# A minibinder against ribosome-binding factor A

The target was ribosome-binding factor A from Clostridia.

Target sequence: MASHRESRIDEEVKRELGALLRELKDPRISGLTSVVAVNVTKDLRFAKAYISVMGSDEQKAATIEGIRSAAGFIRKEIGHRLNLRHTPEFSFVLDSSIEHGAHISEIIDSITKPKAD

Starting binder sequence: HEEEEEEAERKAKARRYIKKAKKYLKTAREKYRKHARKAEEHGDEEARHQAEQLEKLINYLENKLEFYQRVLAQ

Co-folded model of the target and the binder:
């Protein structure tokens, strides 16, 4: 029950952030960009957004820099669109887990292996 | 023509990543069903936690798959 509420805010922010990023006109931001996950802290103070970019390493870096430079505008717009009393502070990171080979397999194994403790 | 070569390379990479994402989804979904069944049948708290983590991973993989599919559609 509690995790469903947390999932709901993550998904709502992800959706609105995706729409907002497509509206930005910063030339550094690649048109082949997507928000693939958002994790909002339980106290709603911070949100981490995972960004996928299809392109060169230079295009990926430029896209992240463009998004980060708009972080204040993004925070304001997300708070307005979702009617949030307090809007989380966003951090933006590139997601390349699929592109980096076996990382996802290691995550699955880590989740499903018995823990020592 | 440089744009056409870049587009073809992007789409080729997207196809490879789609294949990887589908493979990981198949594995994650199989393991999710196993742990969710254990949690339901035996009240296994650890299995429930593992299923919740797998559900988040499945959602991530589904979003990545959709992203790469959109790259192909352009």
């Amino acid at each position: 029950m509690a995790s469903h509420r947390e999932s709901r805010i993550d998904e709502e922010v992800k959706r609105e952030l995706g729409a907002l990023l497509r509206e930005l006109k910063d030339p550094r931001i690649s048109g082949l960009t997507s928000v693939v996950a958002v994790n909002v802290t339980k106290d709603l103070r911070f949100a981490k957004a995972y960004i996928s970019v299809m392109g060169s390493d230079e295009q990926k870096a430029a896209t992240i820099e463009g998004i980060r430079s708009a972080a204040g505008f993004i925070r304001k717009e997300i708070g307005h669109r979702l009617n949030l009393r307090h809007t989380p502070e966003f951090s933006f990171v590139l997601d390349s887990s699929i592109e980096h080979g076996a990382h996802i397999s290691e995550i699955i194994d880590s989740i499903t292996k018995p823990k020592a403790d | 023509h440089e744009e056409e070569e870049e587009e073809a390379e992007r789409k080729a990479k997207a196809r490879r990543y789609i294949k990887k994402a589908k493979k990981y989804l198949k594995t994650a979904r199989e393991k999710y069903r196993k742990h969710a069944r254990k949690a339901e049948e035996h009240g296994d708290e650890e299995a429930r936690h593992q299923a919740e983590q797998l559900e988040k991973l499945i959602n991530y993989l589904e979003n990545k798959l959709e992203f790469y599919q959109r790259v192909l559609a352009q």

All structures and changes in binding were computed, not measured.

## The first helix along target residues 98 to 112

The first trial introduced Tyr17His+Lys20Trp into the binder, and the result was a decline in predicted binding. In the starting design, binder Tyr17 lay against target Met54, Ile98 and Glu99, while binder Lys20 also met Ile98. The variant could not be placed reliably, so its contacts were unknown. Histidine may have covered too little of this patch, or tryptophan may have crowded it.

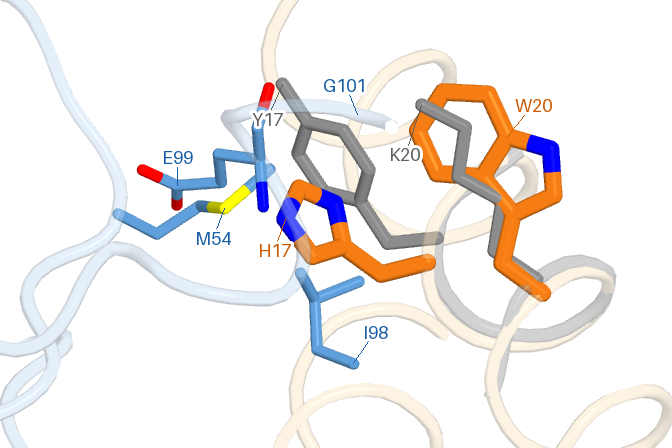
Tyr17His+Lys20Trp laid onto the earlier pose, with old side chains in gray, new ones in orange, and target Met54, Ile98, Glu99 and Gly101 in blue. Throughout, dashed lines are the polar contacts of just the one model drawn; the text follows the consensus of the predictions, so the two can differ.

Of the starting design and its Lys31Ser+Arg70Gly variant, the better predicted binder was the starting design. Binder Lys31 had reached target Ile108 and Thr112, whereas binder Arg70 only grazed target Ser34. No dependable complex emerged. Serine was perhaps too short to replace lysine's long carbon stem, and the flexible glycine could have loosened the second helix.

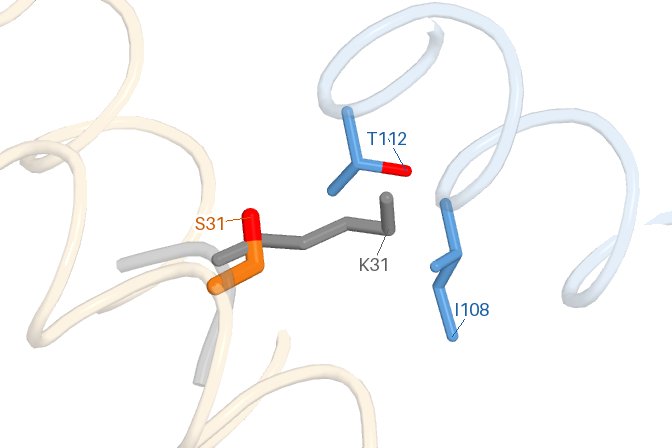
Lys31Ser beside target Ile108 and Thr112.

## The nonpolar faces of both helices

With Leu54Phe+Leu61Ile+Phe67Tyr in place, predicted binding fell. Binder Leu54 had rested on target Ile111 and Thr112, and binder Leu61 had brushed target Ile98 and Ile104. Binder Phe67 had nestled among target Leu32, Thr33, Ser34, Ser52, Val53 and Met54. The variant's position was uncertain, but a hydroxyl in that snug site, or altered shapes at the leucines, could have spoiled the fit.

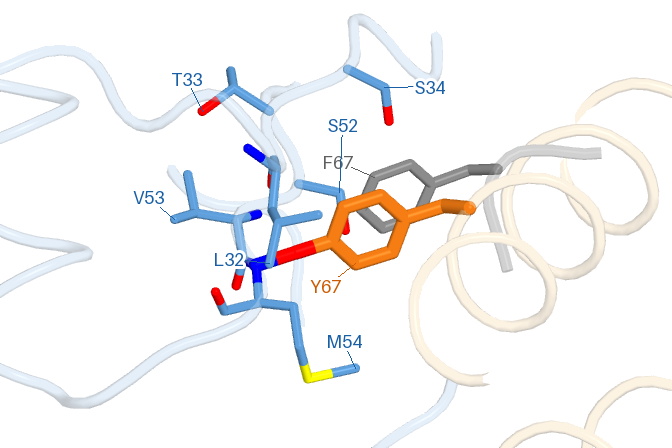
Phe67Tyr among target Leu32, Thr33, Ser34, Ser52, Val53 and Met54.

Introducing Tyr17Trp+Lys20Met, still on the starting design, brought a decline in computed binding. Both new side chains were hydrophobic, as were target Met54 and Ile98, which the old pair had covered, yet no clear binding arrangement resulted. Matching nonpolar character was apparently not enough, and shape may have mattered too.

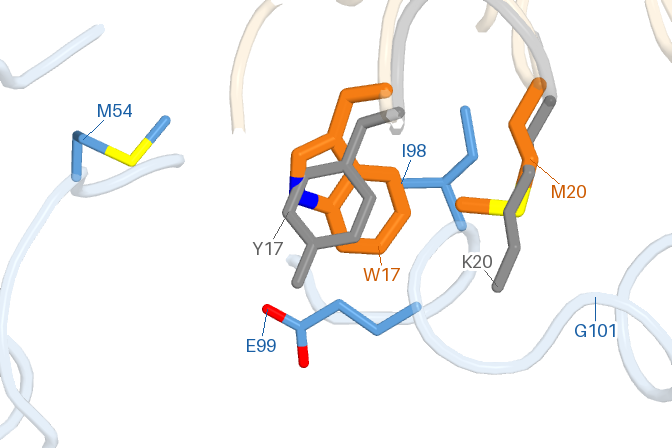
Tyr17Trp+Lys20Met near target Met54, Ile98, Glu99 and Gly101.

## The target backbone at Ile98 and Lys113

Between the starting design and the Lys20Arg+Glu46Arg variant, the better predicted binder was the variant, which became the best design so far. Binder Arg20 kept lysine's contact with target Ile98 and added a hydrogen bond to its backbone. Where binder Glu46 had only skimmed target Lys115, Arg46 lay against it and hydrogen-bonded to the backbone of target Lys113. Elsewhere, binder Lys31 lost touch with target Ile108.

Arginine carries several hydrogen-bond donors on a long arm, which suits exposed backbone carbonyls. The new bonds plausibly explained the gain, though neither swap was tested alone.

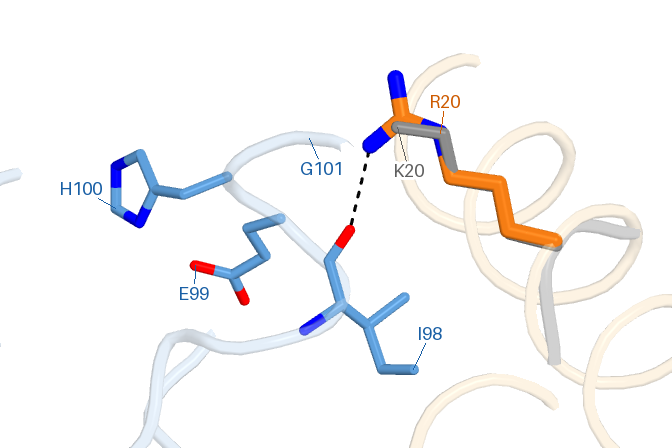
Lys20Arg with target Ile98, Glu99, His100 and Gly101.

## Aromatic side chains over the target's strands

With Arg46Tyr+Tyr60Phe+Phe67Tyr in place, predicted binding fell sharply. The swaps removed the arginine that bonded to target Lys113 and added a hydroxyl at binder position 67. They also stripped the hydroxyl from binder Tyr60, which had sat on target Val36 and Asp95 and hydrogen-bonded to the latter. Lost polar contacts were a reasonable suspect, but there was no trustworthy complex to inspect.

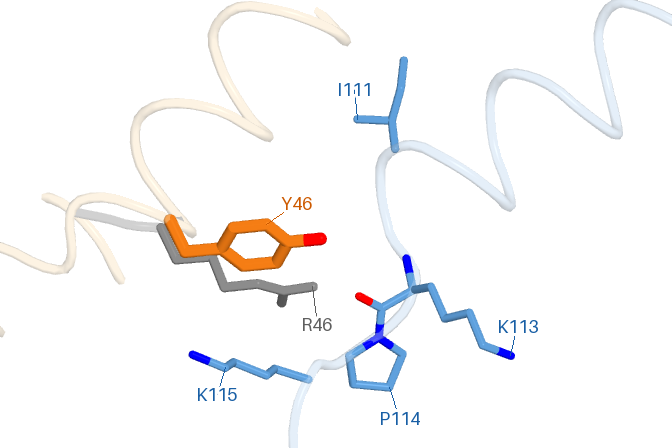
Arg46Tyr laid onto the earlier pose, near target Ile111, Lys113, Pro114 and Lys115.

Introducing Ala28Leu+Phe67Tyr gave a large decline in modelled binding. Binder Ala28 had made only light contact with target Ile108, and leucine may have needed more room than was available. The variant's placement was unresolved. Every trial containing Phe67Tyr had now lost ground, suggesting that the site between target Ser34 and Ser52 preferred a plain ring, although other swaps always came with it.

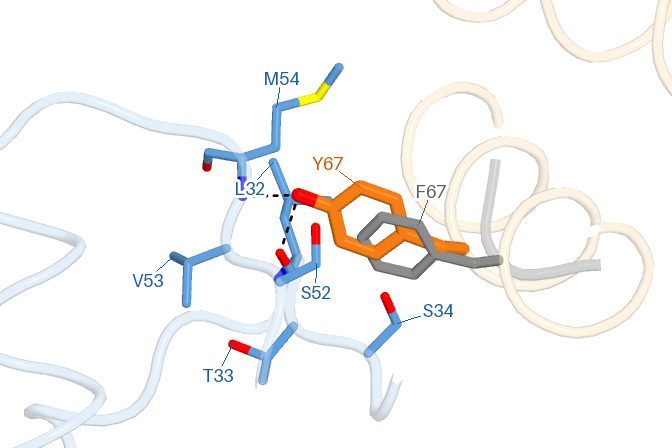
Phe67Tyr against target Leu32 to Ser34 and Ser52 to Met54.

## Contacts from target Ile98 to Thr112

Of the best design so far and the Arg20His+Lys31Phe+Lys38Arg variant, the former was by far the better predicted binder. Binder Lys31 had touched target Thr112, while binder Lys38 had no lasting partner. The variant found no convincing seat. Histidine was probably too short to reproduce the bond from binder Arg20 to the backbone of target Ile98, though the bulky Phe31 could also have interfered.

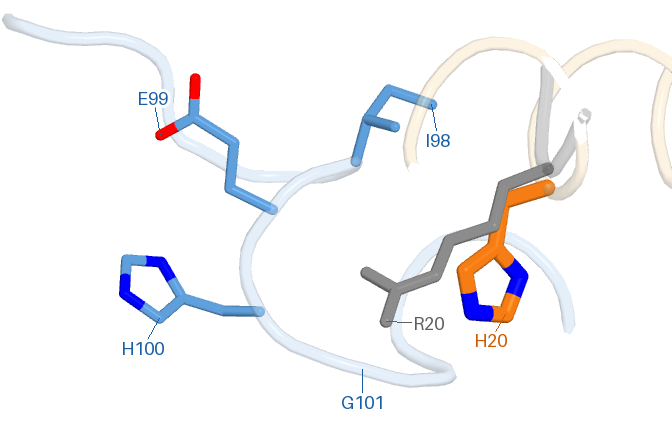
Arg20His laid onto the earlier pose, beside target Ile98, Glu99, His100 and Gly101.

With Gln50Tyr+Tyr68Arg in place, computed binding dropped steeply. Binder Gln50 had leaned on target Ile111 and hydrogen-bonded to its backbone. Binder Tyr68 had covered target Met54 and Ile98 while bonding to Glu99. The new contacts could not be established, but a rigid ring might have missed the backbone bond, and arginine would have brought a charge to a largely nonpolar patch.

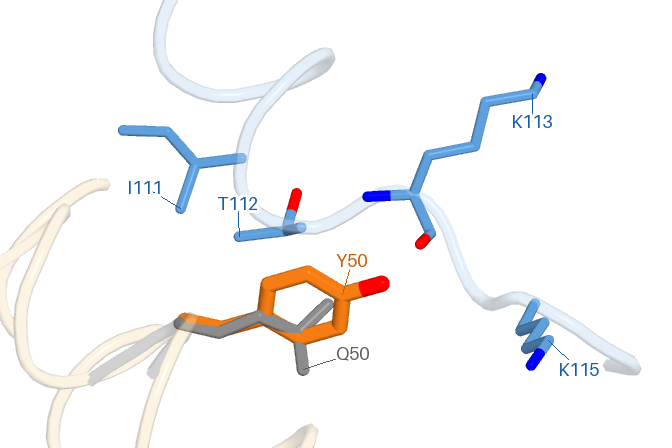
Gln50Tyr laid onto the earlier pose, with target Ile111, Thr112, Lys113 and Lys115.

Introducing Ala14Ser+Gln53Glu produced no real shift in predicted binding, and neither swap was kept. Binder Ser14 grazed target Met54 just as alanine had, and binder Glu53 rested on target Ile111 just as glutamine had. Glutamate and glutamine have nearly the same shape, which probably preserved that contact despite the added charge.

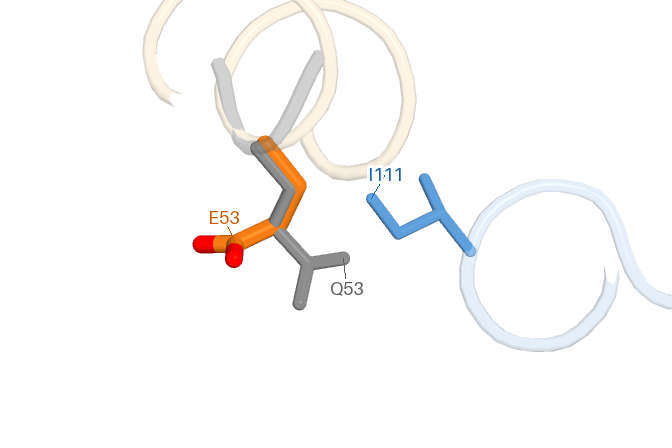
Gln53Glu next to target Ile111.

## The ends of the first helix

Between the best design so far and the Glu2Ser+His42Glu variant, neither was clearly the better predicted binder. These binder positions made no lasting contact with the target before or after, consistent with the level outcome. The swaps were not carried forward.

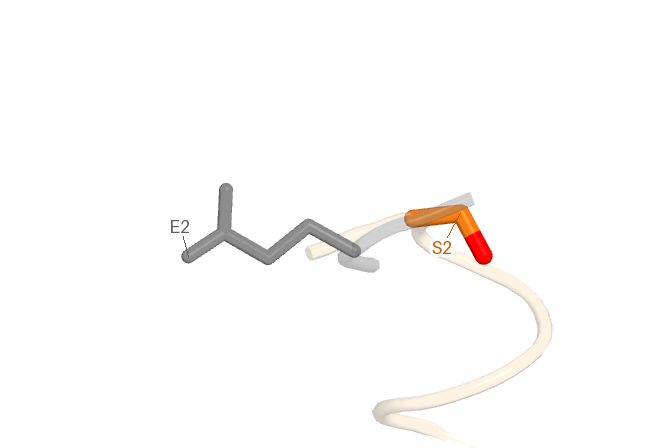
Glu2Ser, with no target residue close enough to be drawn.

## Side chains facing the target's isoleucines and Met54

With Arg20Phe+Arg46Trp+Leu57Phe in place, expected binding fell a long way. Both arginines that bonded to the target backbone gave way to rings, as did binder Leu57, which had fitted against target Ile107 and Ile108. The resulting complex was too uncertain to read. Lost hydrogen bonds, crowding against the target helix, or both could have been responsible.

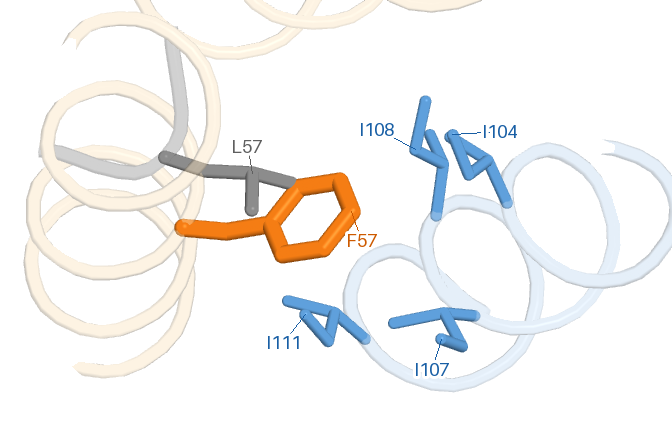
Leu57Phe facing target Ile104, Ile107, Ile108 and Ile111.

Introducing Tyr17His+Phe67Pro led to a severe decline in predicted binding. Two binder rings that had met target Met54 were replaced, and the variant had no well-defined position. Proline lacks the backbone hydrogen that a helix uses for its internal bonds, so it may have distorted the second helix as well as vacating much of phenylalanine's site.

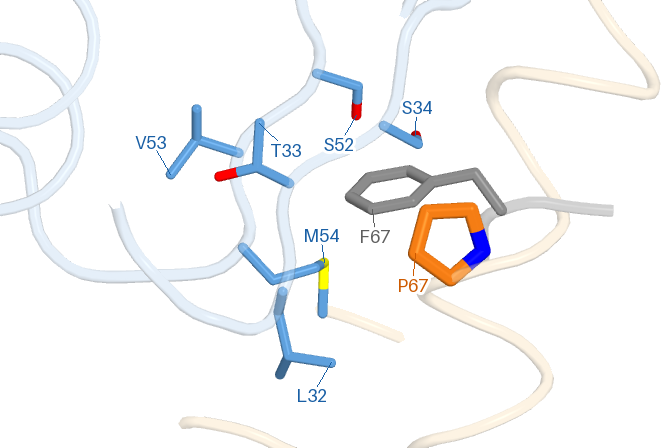
Phe67Pro among target Leu32, Thr33, Ser34, Ser52, Val53 and Met54.

## The target loops at Leu32 and Met54

Of the best design so far and the Arg10Tyr+Arg70Met variant, the better predicted binder was the variant, and both swaps were carried forward. Binder Arg10 had lain across target Leu32 and Met54. Tyr10 instead met target Met54 and Gly55 and hydrogen-bonded to Gln59. Binder Met70 traded arginine's faint touch on target Ser34 for contact with Leu32, which binder Gln74 now reached too. Uncharged side chains probably suited these greasy loops better, though the credit could not be divided.

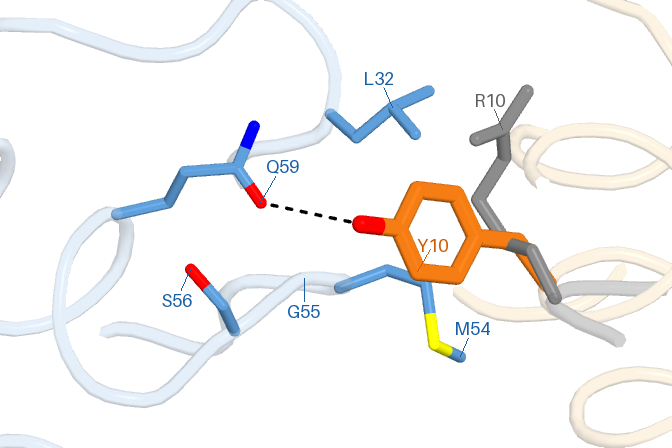
Arg10Tyr with target Leu32, Met54, Gly55, Ser56 and Gln59.

With Tyr10Phe+Leu61Gln in place, modelled binding fell heavily. Phenylalanine lacked the hydroxyl for bonding to target Gln59, and glutamine put a polar group where binder Leu61 had lightly touched target Ile98 and Ile104. No reliable arrangement was found. The leucine may also have helped hold the binder's helices together, so the loss could not be assigned to the hydroxyl alone.

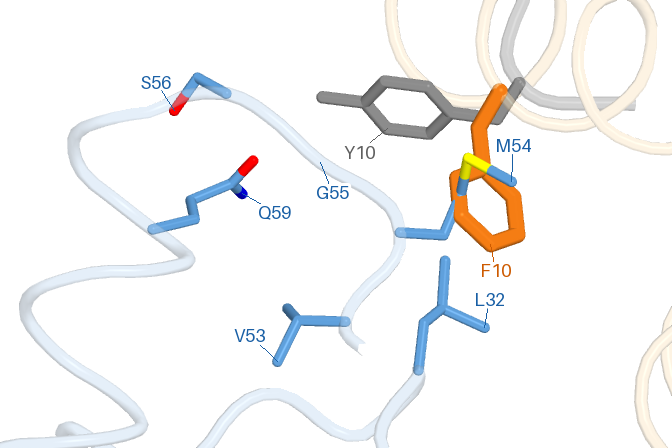
Tyr10Phe laid onto the earlier pose, near target Leu32, Val53 to Ser56, and Gln59.

## The edges of the interface

Introducing Arg20Tyr+Gln74Ile brought a decline in predicted binding. Binder Tyr20 still lay on target Ile98 but lost arginine's backbone hydrogen bonds, which by then involved both Ile98 and Glu99. Binder Ile74 simply kept glutamine's contact with target Leu32. Elsewhere, binder Tyr24 settled against target Gly101, and binder Tyr60 gained contact with target Ser97 and a bond to the Ile98 backbone. These additions apparently did not make up for the arginine.

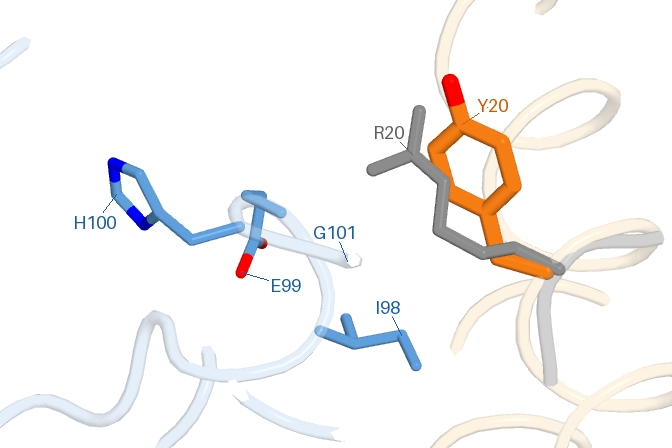
Arg20Tyr beside target Ile98, Glu99, His100 and Gly101.

Between the best design so far and the Glu9Gly+His35Phe+Gln53Ala variant, the prediction favored the variant, and all three swaps were kept. Binder position 9 had no steady target partner either way. Binder Phe35 met target Thr112 and binder Ala53 met target Ile111, as their predecessors had, while a hydrogen bond appeared between binder Asn59 and target Glu11. Less polar side chains may have suited the target helix, but the contacts gave no clear explanation.

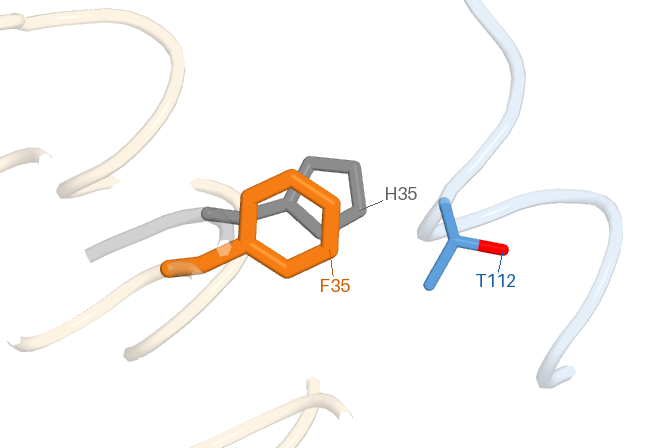
His35Phe against target Thr112.

With Phe35His+Glu52Ile+Tyr68Lys in place, computed binding fell sharply. The trial restored histidine beside target Thr112, removed binder Glu52 with its hydrogen bond to target Ser3, and replaced the ring covering target Met54 and Ile98. The variant could not be positioned with certainty. Like Tyr68Arg, it suggested that this patch disfavored a positive charge in place of the ring, though neither swap was isolated.

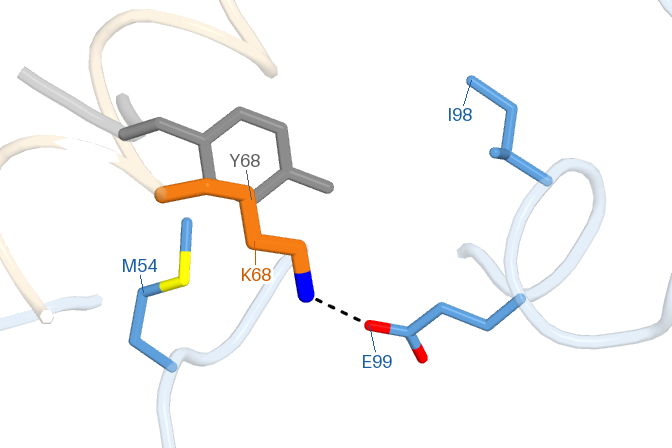
Tyr68Lys near target Met54, Ile98 and Glu99.

## The middle of the first helix

Introducing Lys22Arg+Glu30Arg gave no appreciable shift in predicted binding, and the best design so far stood. Neither binder position held a steady contact with the target in either version, which probably explained why even a charge reversal was tolerated.

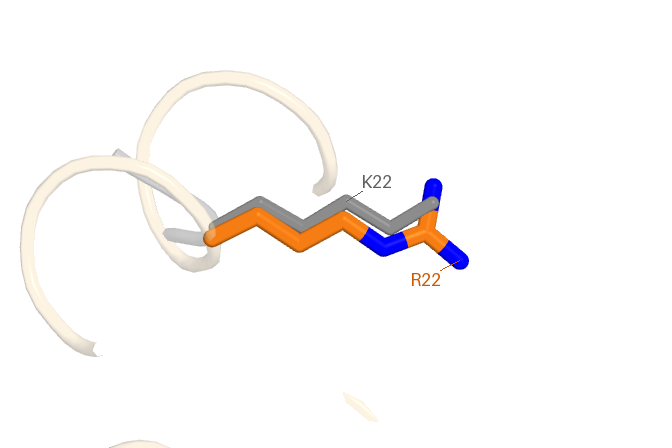
Lys22Arg, with no target residue near enough to be shown.

## The whole interface

The best design overall carried Glu9Gly+Arg10Tyr+Lys20Arg+His35Phe+Glu46Arg+Gln53Ala+Arg70Met. It was predicted to bind far better than the starting design, and its interface was modelled with confidence.

Final binder sequence: HEEEEEEAGYKAKARRYIKRAKKYLKTAREKYRKFARKAEEHGDERARHQAEALEKLINYLENKLEFYQMVLAQ

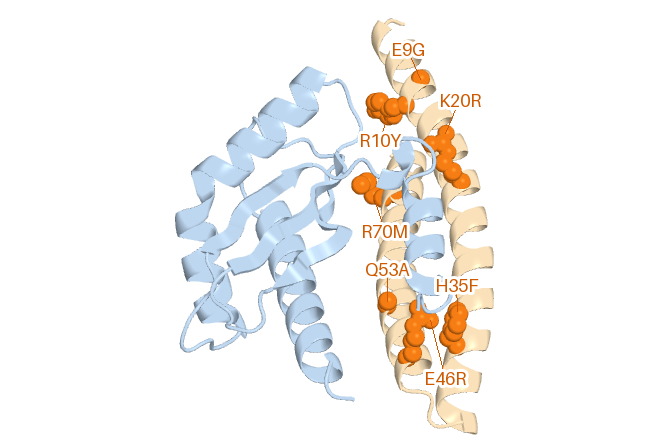
The final complex, with the target in pale blue, the binder in pale orange, and side chains that differ from the start as orange spheres.

The predictions favored an aromatic and nonpolar cover over target Leu32, Met54 and Ile98. Binder Phe67 sat over the strands, Tyr17 and Tyr68 bridged Met54 and Ile98, and Tyr10, Met70 and Val71 completed the patch. In the final complex, binder Tyr10 rested on target Leu32 and Met54 without its earlier bond to Gln59, so the ring may have been its more lasting contribution.

Along the target helix from Ile104 to Thr112, the favored design kept binder Tyr24, Thr27, the long Lys31, and leucines at 54 and 57, with nonpolar residues at 35 and 53.

The predictions also favored long hydrogen-bond donors aimed at the target backbone: binder Arg20 at Ile98, Arg46 at Lys113 and Gln50 at Ile111. Binder Tyr60 and Lys64 held target Asp95 through a hydrogen bond and a salt bridge, respectively. Binder Asn63 bonded to the backbone of target Val36, while binder Glu52, Lys56 and Asn59 paired with target Ser3, Asp10 and Glu11. Several of these positions were never varied, so their roles rested on the modelled structure alone.

The predictions disfavored variants that put rings at binder positions 20, 46 or 50, enlarged Leu54 or Leu57, placed a positive charge at 68, or replaced Tyr17, Lys31, Leu61 or Phe67. Because swaps always came in groups, each warning was an inference. Overall, the favored binder kept its aromatic core intact and added backbone hydrogen bonds and nonpolar contact around the edges.